Designing a minibinder against a rhodanese-like protein

The target is a rhodanese-like domain-containing protein from Myxococcia, or possibly one domain of it.

Target sequence: MRIQVAHSMPEGYAQVRPGDVARRDDVLFVDVRPEERDLLGDIGHIHGVHHAPVPVLLDGGLGGLPPETPLVVVCNDGRESREAAIALAQKQGFTEVYHLVGGMVRWSAEGRPVARARTFK

Starting minibinder, 68 residues: MSKTKKEILKDMIKILNEQADILFNILDIIEENKILSPKNEKEIEKEIAEIGKEIIEIREIIEEEIKQ

Backbone model:
């Protein structure tokens, strides 16, 4: 895994903190919140994040990506994205899956950059 | 020394960001060392996340004031 400070988990993903990834441009951030309006709220979203709600993600919505694509899975507070990260690693064959601990709440509260106007795909 | 209004507001945001950093680092320590029961760990994670949301709301009010 390219993020060496990441904490590997038995389920096959690794945990990262906002500070571990905020300056990286070599990973794909995946926001799993259910609706586009969730990304436009007060918490905002990571610039250019790929939006794949959990049901879409679980139905193979990232299946067009190479399995070695480094993914950072994000939700509001880190709970739903943990389950999504497990599914990507265990059931969908992705080999470099990271889970953003604390989600967008932690990211934003720590002062990391957020977008509130649409920059997500 | 007299600070401008904008300088004071930016200092307040810096303090809020530092408070969030400390709070989430405490949560990291709790989770890494497994010092709480799973029930209490989940409860404190929830409480810290709620405080994080309140920090964001306060910061947005301050940022709105900076824009004026």
């Amino acid at each position: 895994m390219r993020i060496q400070v990441a904490h590997s988990m038995p389920e096959g993903y690794a945990q990262v903190r906002p500070g571990d990834v905020a300056r990286r441009d070599d990973v794909l951030f995946v926001d799993v919140r259910p609706e586009e309006r969730d990304l436009l709220g007060d918490i905002g979203h990571i610039h250019g994040v790929h939006h794949a709600p959990v049901p879409v993600l679980l139905d193979g919505g990232l299946g067009g990506l190479p399995p070695e694509t480094p993914l950072v899975v994000v939700c509001n507070d880190g709970r739903e994205s943990r389950e999504a990260a497990i599914a990507l690693a265990q059931k969908q064959g992705f080999t470099e899956v990271y889970h953003l601990v604390g989600g967008m709440v932690r990211w934003s509260a720590e002062g990391r950059p957020v977008a509130r106007a649409r920059t997500f795909k | 020394m007299s600070k401008t209004k904008k300088e004071i507001l930016k200092d307040m945001i810096k303090i809020l960001n530092e408070q969030a950093d400390i709070l989430f680092n405490i949560l990291d320590i709790i989770e890494e060392n497994k010092i709480l029961s799973p029930k209490n760990e989940k409860e404190i994670e929830k409480e810290i996340a709620e405080i994080g949301k309140e920090i964001i709301e306060i910061r947005e009010i301050i940022e709105e004031e900076i824009k004026q």

The site centres on a helical stretch of the target bearing Val105, Arg106, Ser108, Ala109 and Glu110, bordered by loops carrying Asp42, Asp77, Arg112 and Arg116. Two binder helices lie against it. All structures and binding effects here come from computer prediction, so they are presumably sensible guesses but are not measurements. Each variant is built from the best design so far, the incumbent, and compared with it.

What does R59S do in the binder's second helix?

Result: It is predicted to be strongly deleterious and is dropped. Binder Arg59 hydrogen-bonds to target Ser108, including its backbone, while lying near the like-charged Arg116. With serine, no reliable binding arrangement emerges, perhaps because the side chain is too short to make those bonds.

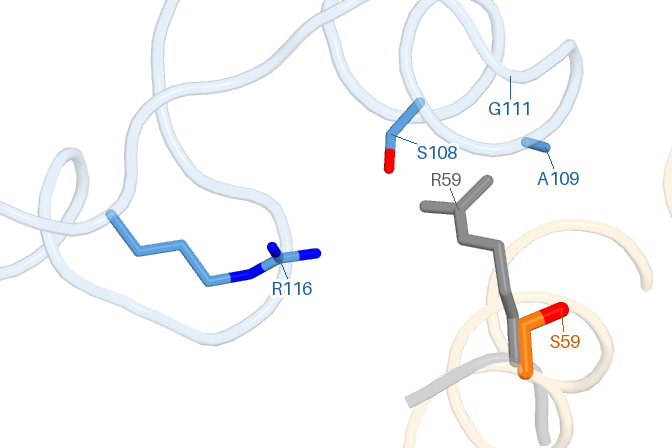
R59S overlaid on the earlier pose, with the old side chain gray, the new one orange, and target Ser108, Ala109 and Arg116 blue. The close-ups each come from a single predicted structure, whose polar contacts are dashed; the discussion ignores those that don't recur across predictions.

How does E60Q fare at the next position?

Result: The prediction is neutral, so the incumbent stays. Binder Glu60 forms a salt bridge with target Arg116 but sits near the negative Asp42. Glutamine gives up the bridge, rests against Asp42 and hydrogen-bonds to its backbone. Elsewhere, binder Asp28 pairs with target Arg17, while binder Lys42 nears the like-charged target Arg79. Gains and losses may cancel.

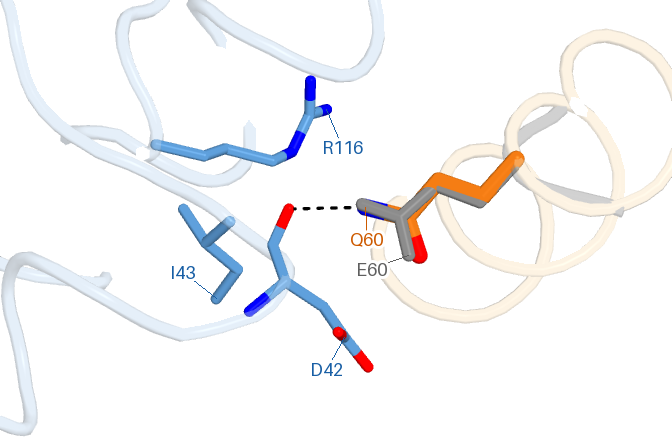
E60Q with target Asp42, Ile43 and Arg116.

What happens when E45D shortens an acidic side chain in the second helix?

Result: The mutation is predicted to be strongly deleterious and is discarded. Binder Glu45 only grazes target Asp77, yet the variant cannot be placed with confidence. The contacts do not explain this.

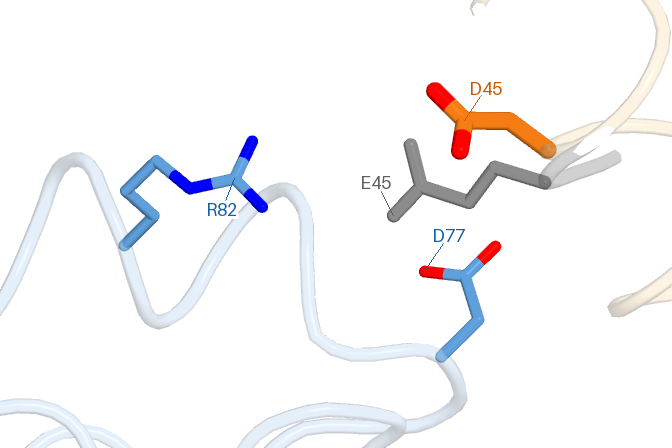
E45D overlaid on the earlier pose, near target Asp77 and Arg82.

What is the effect of I56L, which moves a side-chain branch in the second helix?

Result: A strongly deleterious effect is predicted, and isoleucine stays. Binder Ile56 nestles against target Val105, Ser108 and Ala109, whereas leucine yields no dependable complex. The two are equal in size, which suggests that shape matters here.

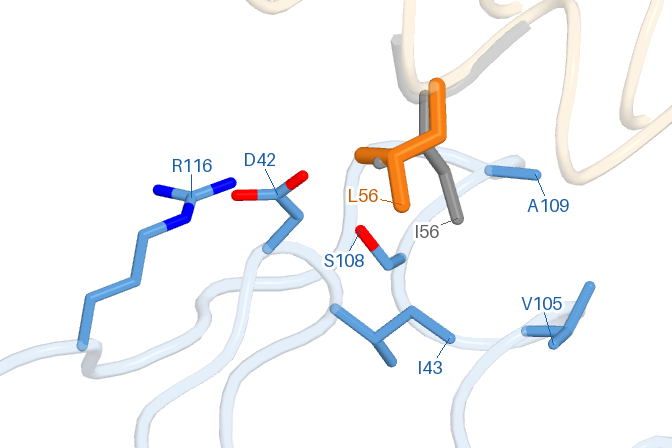
I56L overlaid on the earlier pose, near target Val105, Ser108 and Ala109.

How does position 59 respond to an aromatic side chain, R59W?

Result: This is predicted to be strongly deleterious and is rejected. The variant has no convincing placement. A rigid, bulky ring probably cannot reproduce arginine's hydrogen bonds to target Ser108.

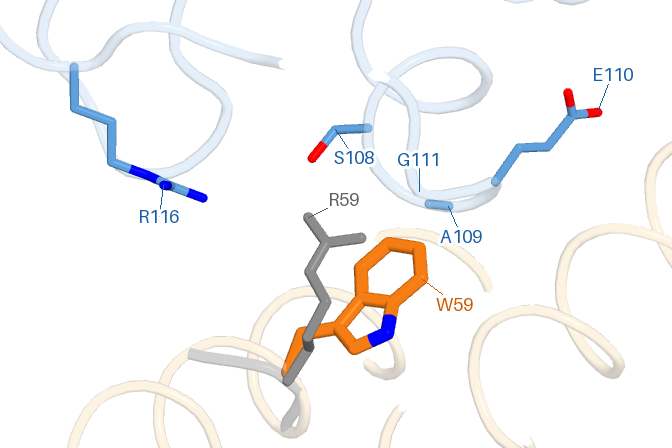
R59W overlaid on the earlier pose, near target Ser108, Ala109 and Arg116.

What follows from D28N in the first helix?

Result: The prediction is strongly deleterious, so aspartate remains. Binder Asp28 forms a salt bridge with target Arg106. Asparagine, similar in size but uncharged, leaves the complex uncertain, pointing to a need for the negative charge.

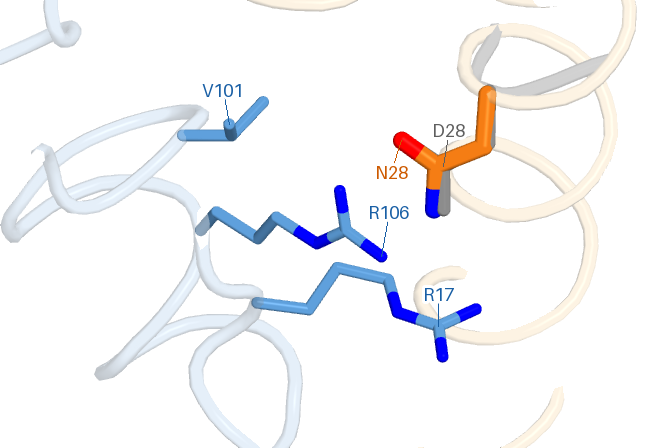
D28N overlaid on the earlier pose, near target Arg17, Val101 and Arg106.

What about R59K, which exchanges one positive side chain for another?

Result: It is predicted to be beneficial, and this variant becomes the incumbent. Where arginine bonds to target Ser108, binder Lys59 hydrogen-bonds to the backbones of both Ser108 and Ala109, and the close approach to target Arg116 disappears. Its compact amino group may suit these backbone carbonyls while easing repulsion.

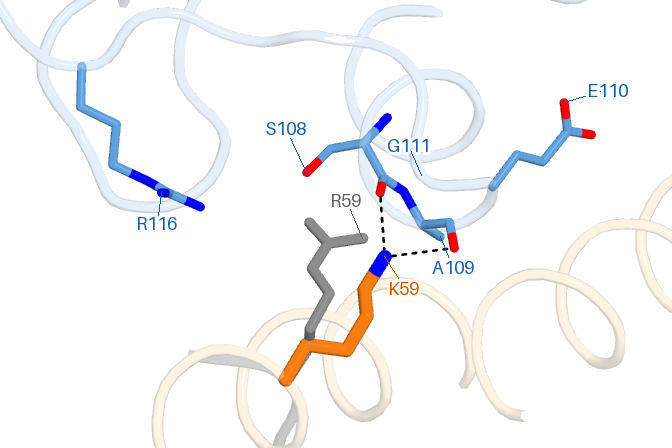
R59K with target Ser108, Ala109 and Arg116.

How does A49T, in the second helix, compare?

Result: The mutation is predicted to be beneficial and is carried forward with R59K. Binder Ala49 brushes target Val105, and threonine lightly touches Asp77 as well. It may fill the edge of the interface better, but such faint contacts offer little explanation.

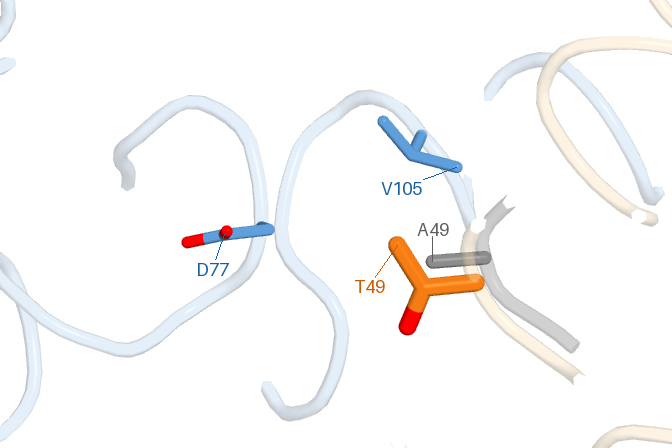
A49T with target Asp77 and Val105.

What does K59F do to this incumbent?

Result: It is predicted to be strongly deleterious, so lysine stays. No trustworthy complex emerges, plausibly because a phenyl ring cannot donate lysine's hydrogen bonds to the backbones of target Ser108 and Ala109.

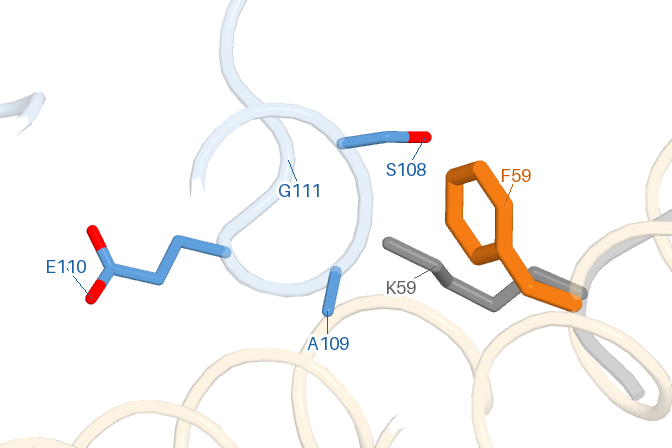
K59F overlaid on the earlier pose, near target Ser108 through Gly111.

How does a flexible side chain, I56M, fare at position 56?

Result: The variant is set aside, with a strongly deleterious prediction. Its placement is unreliable. Methionine is hydrophobic but unbranched, and may lack isoleucine's compact fit against target Val105, Ser108 and Ala109.

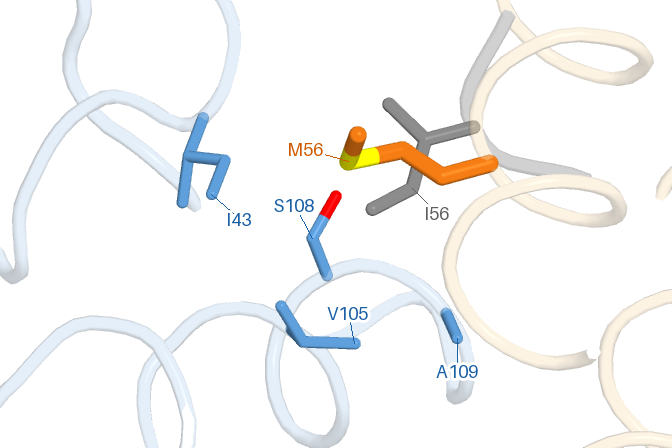
I56M with target Ile43, Val105, Ser108 and Ala109.

What comes of F24L in the first helix?

Result: A strongly deleterious effect is predicted, and phenylalanine is retained. Binder Phe24 lies against target Arg106, while the leucine variant finds no clear binding position. Aromatic faces interact well with arginine's flat, charged group, which may be what leucine lacks.

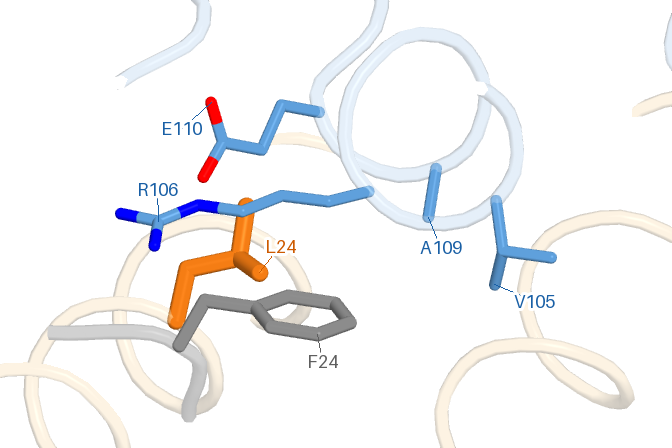
F24L overlaid on the earlier pose, near target Val105, Arg106 and Glu110.

What happens with K53P, within the second helix?

Result: It is predicted to be strongly deleterious and is dropped. Binder Lys53 rests on target Val105, but the proline variant cannot be reliably positioned. Proline lacks the backbone hydrogen that helices use for bonding, so it probably distorts this one.

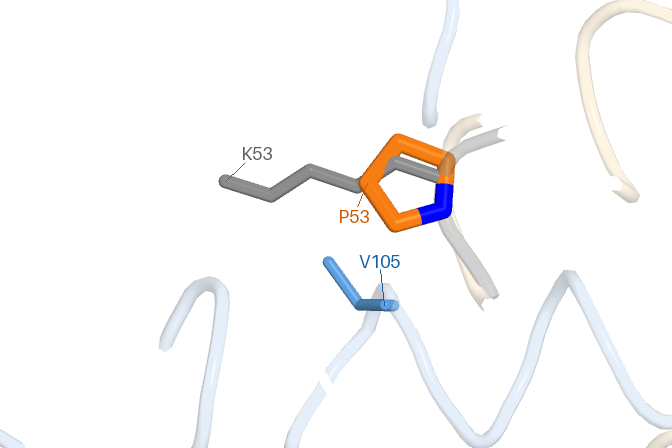
K53P with target Val105.

And K53R at the same position?

Result: The prediction is neutral, leaving the incumbent in place. Arginine keeps the contact with target Val105, adding a hydrogen bond to Asn76 and a salt bridge to Asp77. Binder Asn17 also meets target Gly111. The new polar bonds may only repay the cost of displacing water.

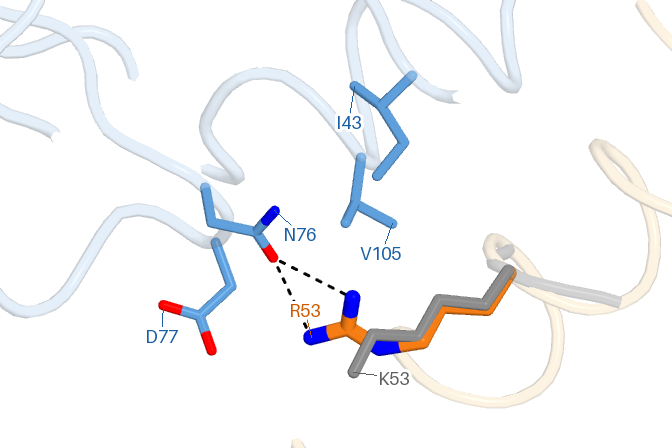
K53R with target Asn76, Asp77 and Val105.

What does enlarging position 56 with I56W do?

Result: This is predicted to be strongly deleterious and is not kept. No credible complex appears, and tryptophan is probably too bulky for isoleucine's place against target Val105, Ser108 and Ala109. As with leucine and methionine, hydrophobicity alone seems insufficient.

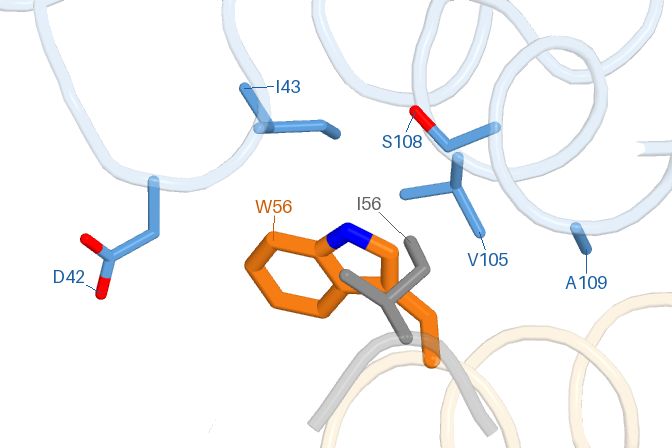
I56W with target Val105, Ser108 and Ala109.

How does D21E, which lengthens an acidic side chain in the first helix, perform?

Result: It is predicted to be beneficial and joins R59K and A49T in the incumbent. Binder Asp21 sits near the like-charged target Glu110. Glutamate remains close, but now lies against Glu110 and reaches target Arg112 for a salt bridge, which plausibly outweighs the repulsion. Binder Asn17 also gains contact with target Gly111, and binder Asn25 hydrogen-bonds to target Arg106.

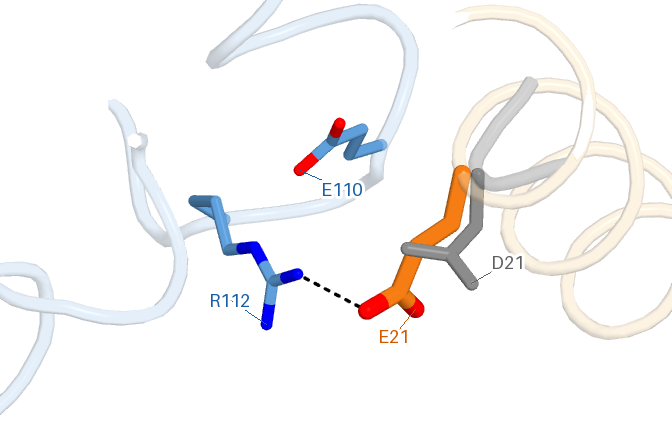
D21E with target Glu110 and Arg112.

What is the effect of E60N in the second helix?

Result: It is predicted to be neutral, so glutamate stays. Asparagine loses the salt bridge to target Arg116 and only skims that residue and Asp42, while binder Lys59 settles against target Ala109. As with glutamine, the bridge appears dispensable.

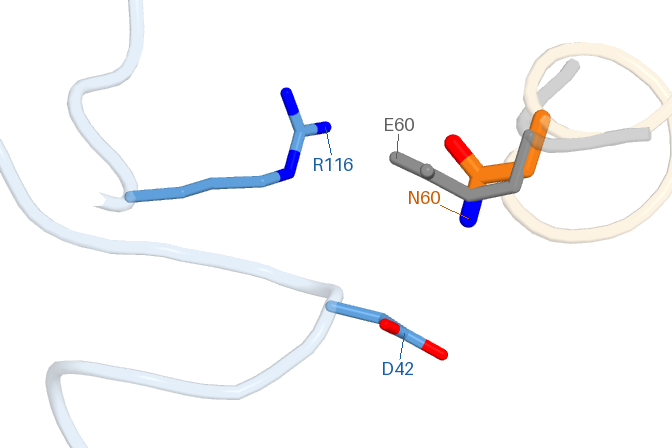
E60N with target Asp42 and Arg116.

How does position 53 respond to a nonpolar side chain, K53L?

Result: A neutral effect is predicted, and the incumbent stands. Leucine contacts target Val105 as lysine does, and binder Lys59 gains packing against target Ala109. Position 53 seems to need a helix-compatible side chain that covers Val105, whether or not it is positive.

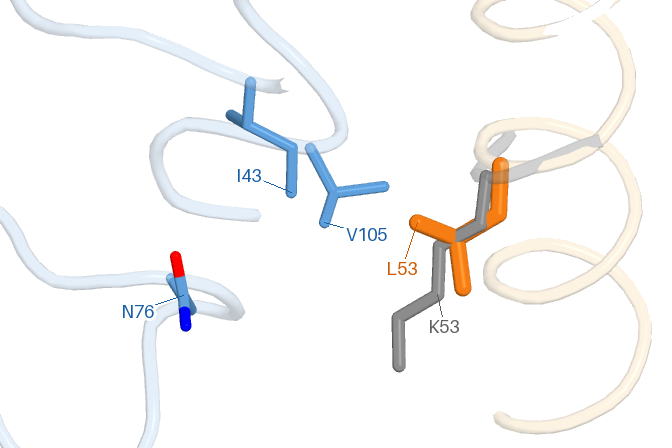
K53L with target Ile43, Asn76 and Val105.

What does I61L do further along the second helix?

Result: The prediction is neutral, and the mutation is not adopted. Neither side chain makes a consistent contact with the target, which probably explains the indifference.

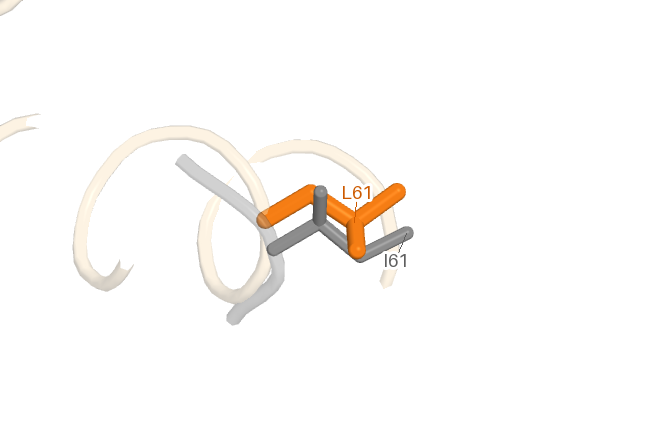
I61L, with no target residue close enough to draw.

The best design overall carries D21E, A49T and R59K, a combination predicted to be strongly beneficial relative to the start.

Final sequence: MSKTKKEILKDMIKILNEQAEILFNILDIIEENKILSPKNEKEIEKEITEIGKEIIEIKEIIEEEIKQ

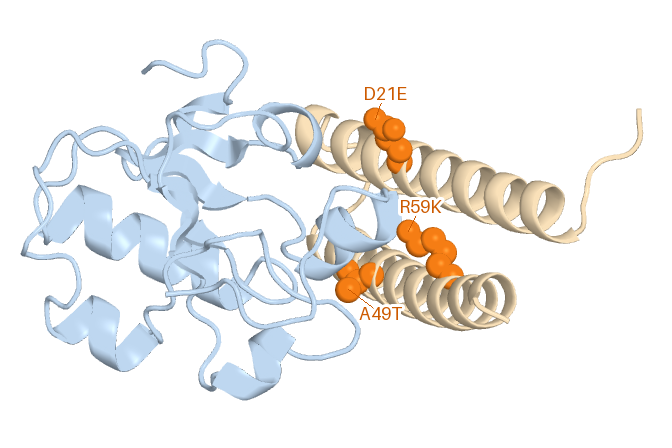
The final complex, with the target pale blue, the binder pale orange and the side chains changed from the start as orange spheres.

The predictions favor a binder that closely fits the target helix from Val105 to Glu110. On the binder's second helix, they favor isoleucine at 56, against target Val105, Ser108 and Ala109, and lysine at 59, bonding to the target backbone. Threonine is preferred to alanine at 49. Position 53 accepts lysine, arginine or leucine, and 60 accepts glutamate or either amide.

On the first helix, they favor an aromatic ring at 24 and a negative charge at 28, both engaging target Arg106, with glutamate at 21 to reach target Arg112. Binder Asn17, Ala20 and Asn25 also line the interface, though their preferences are untested.

The predictions argue against reshaping binder Ile56, putting serine or an aromatic ring at 59, placing proline at 53, or removing the ring at 24 or the charge at 28. They also disfavor shortening binder Glu45, so a faint contact does not guarantee that a position is free to change.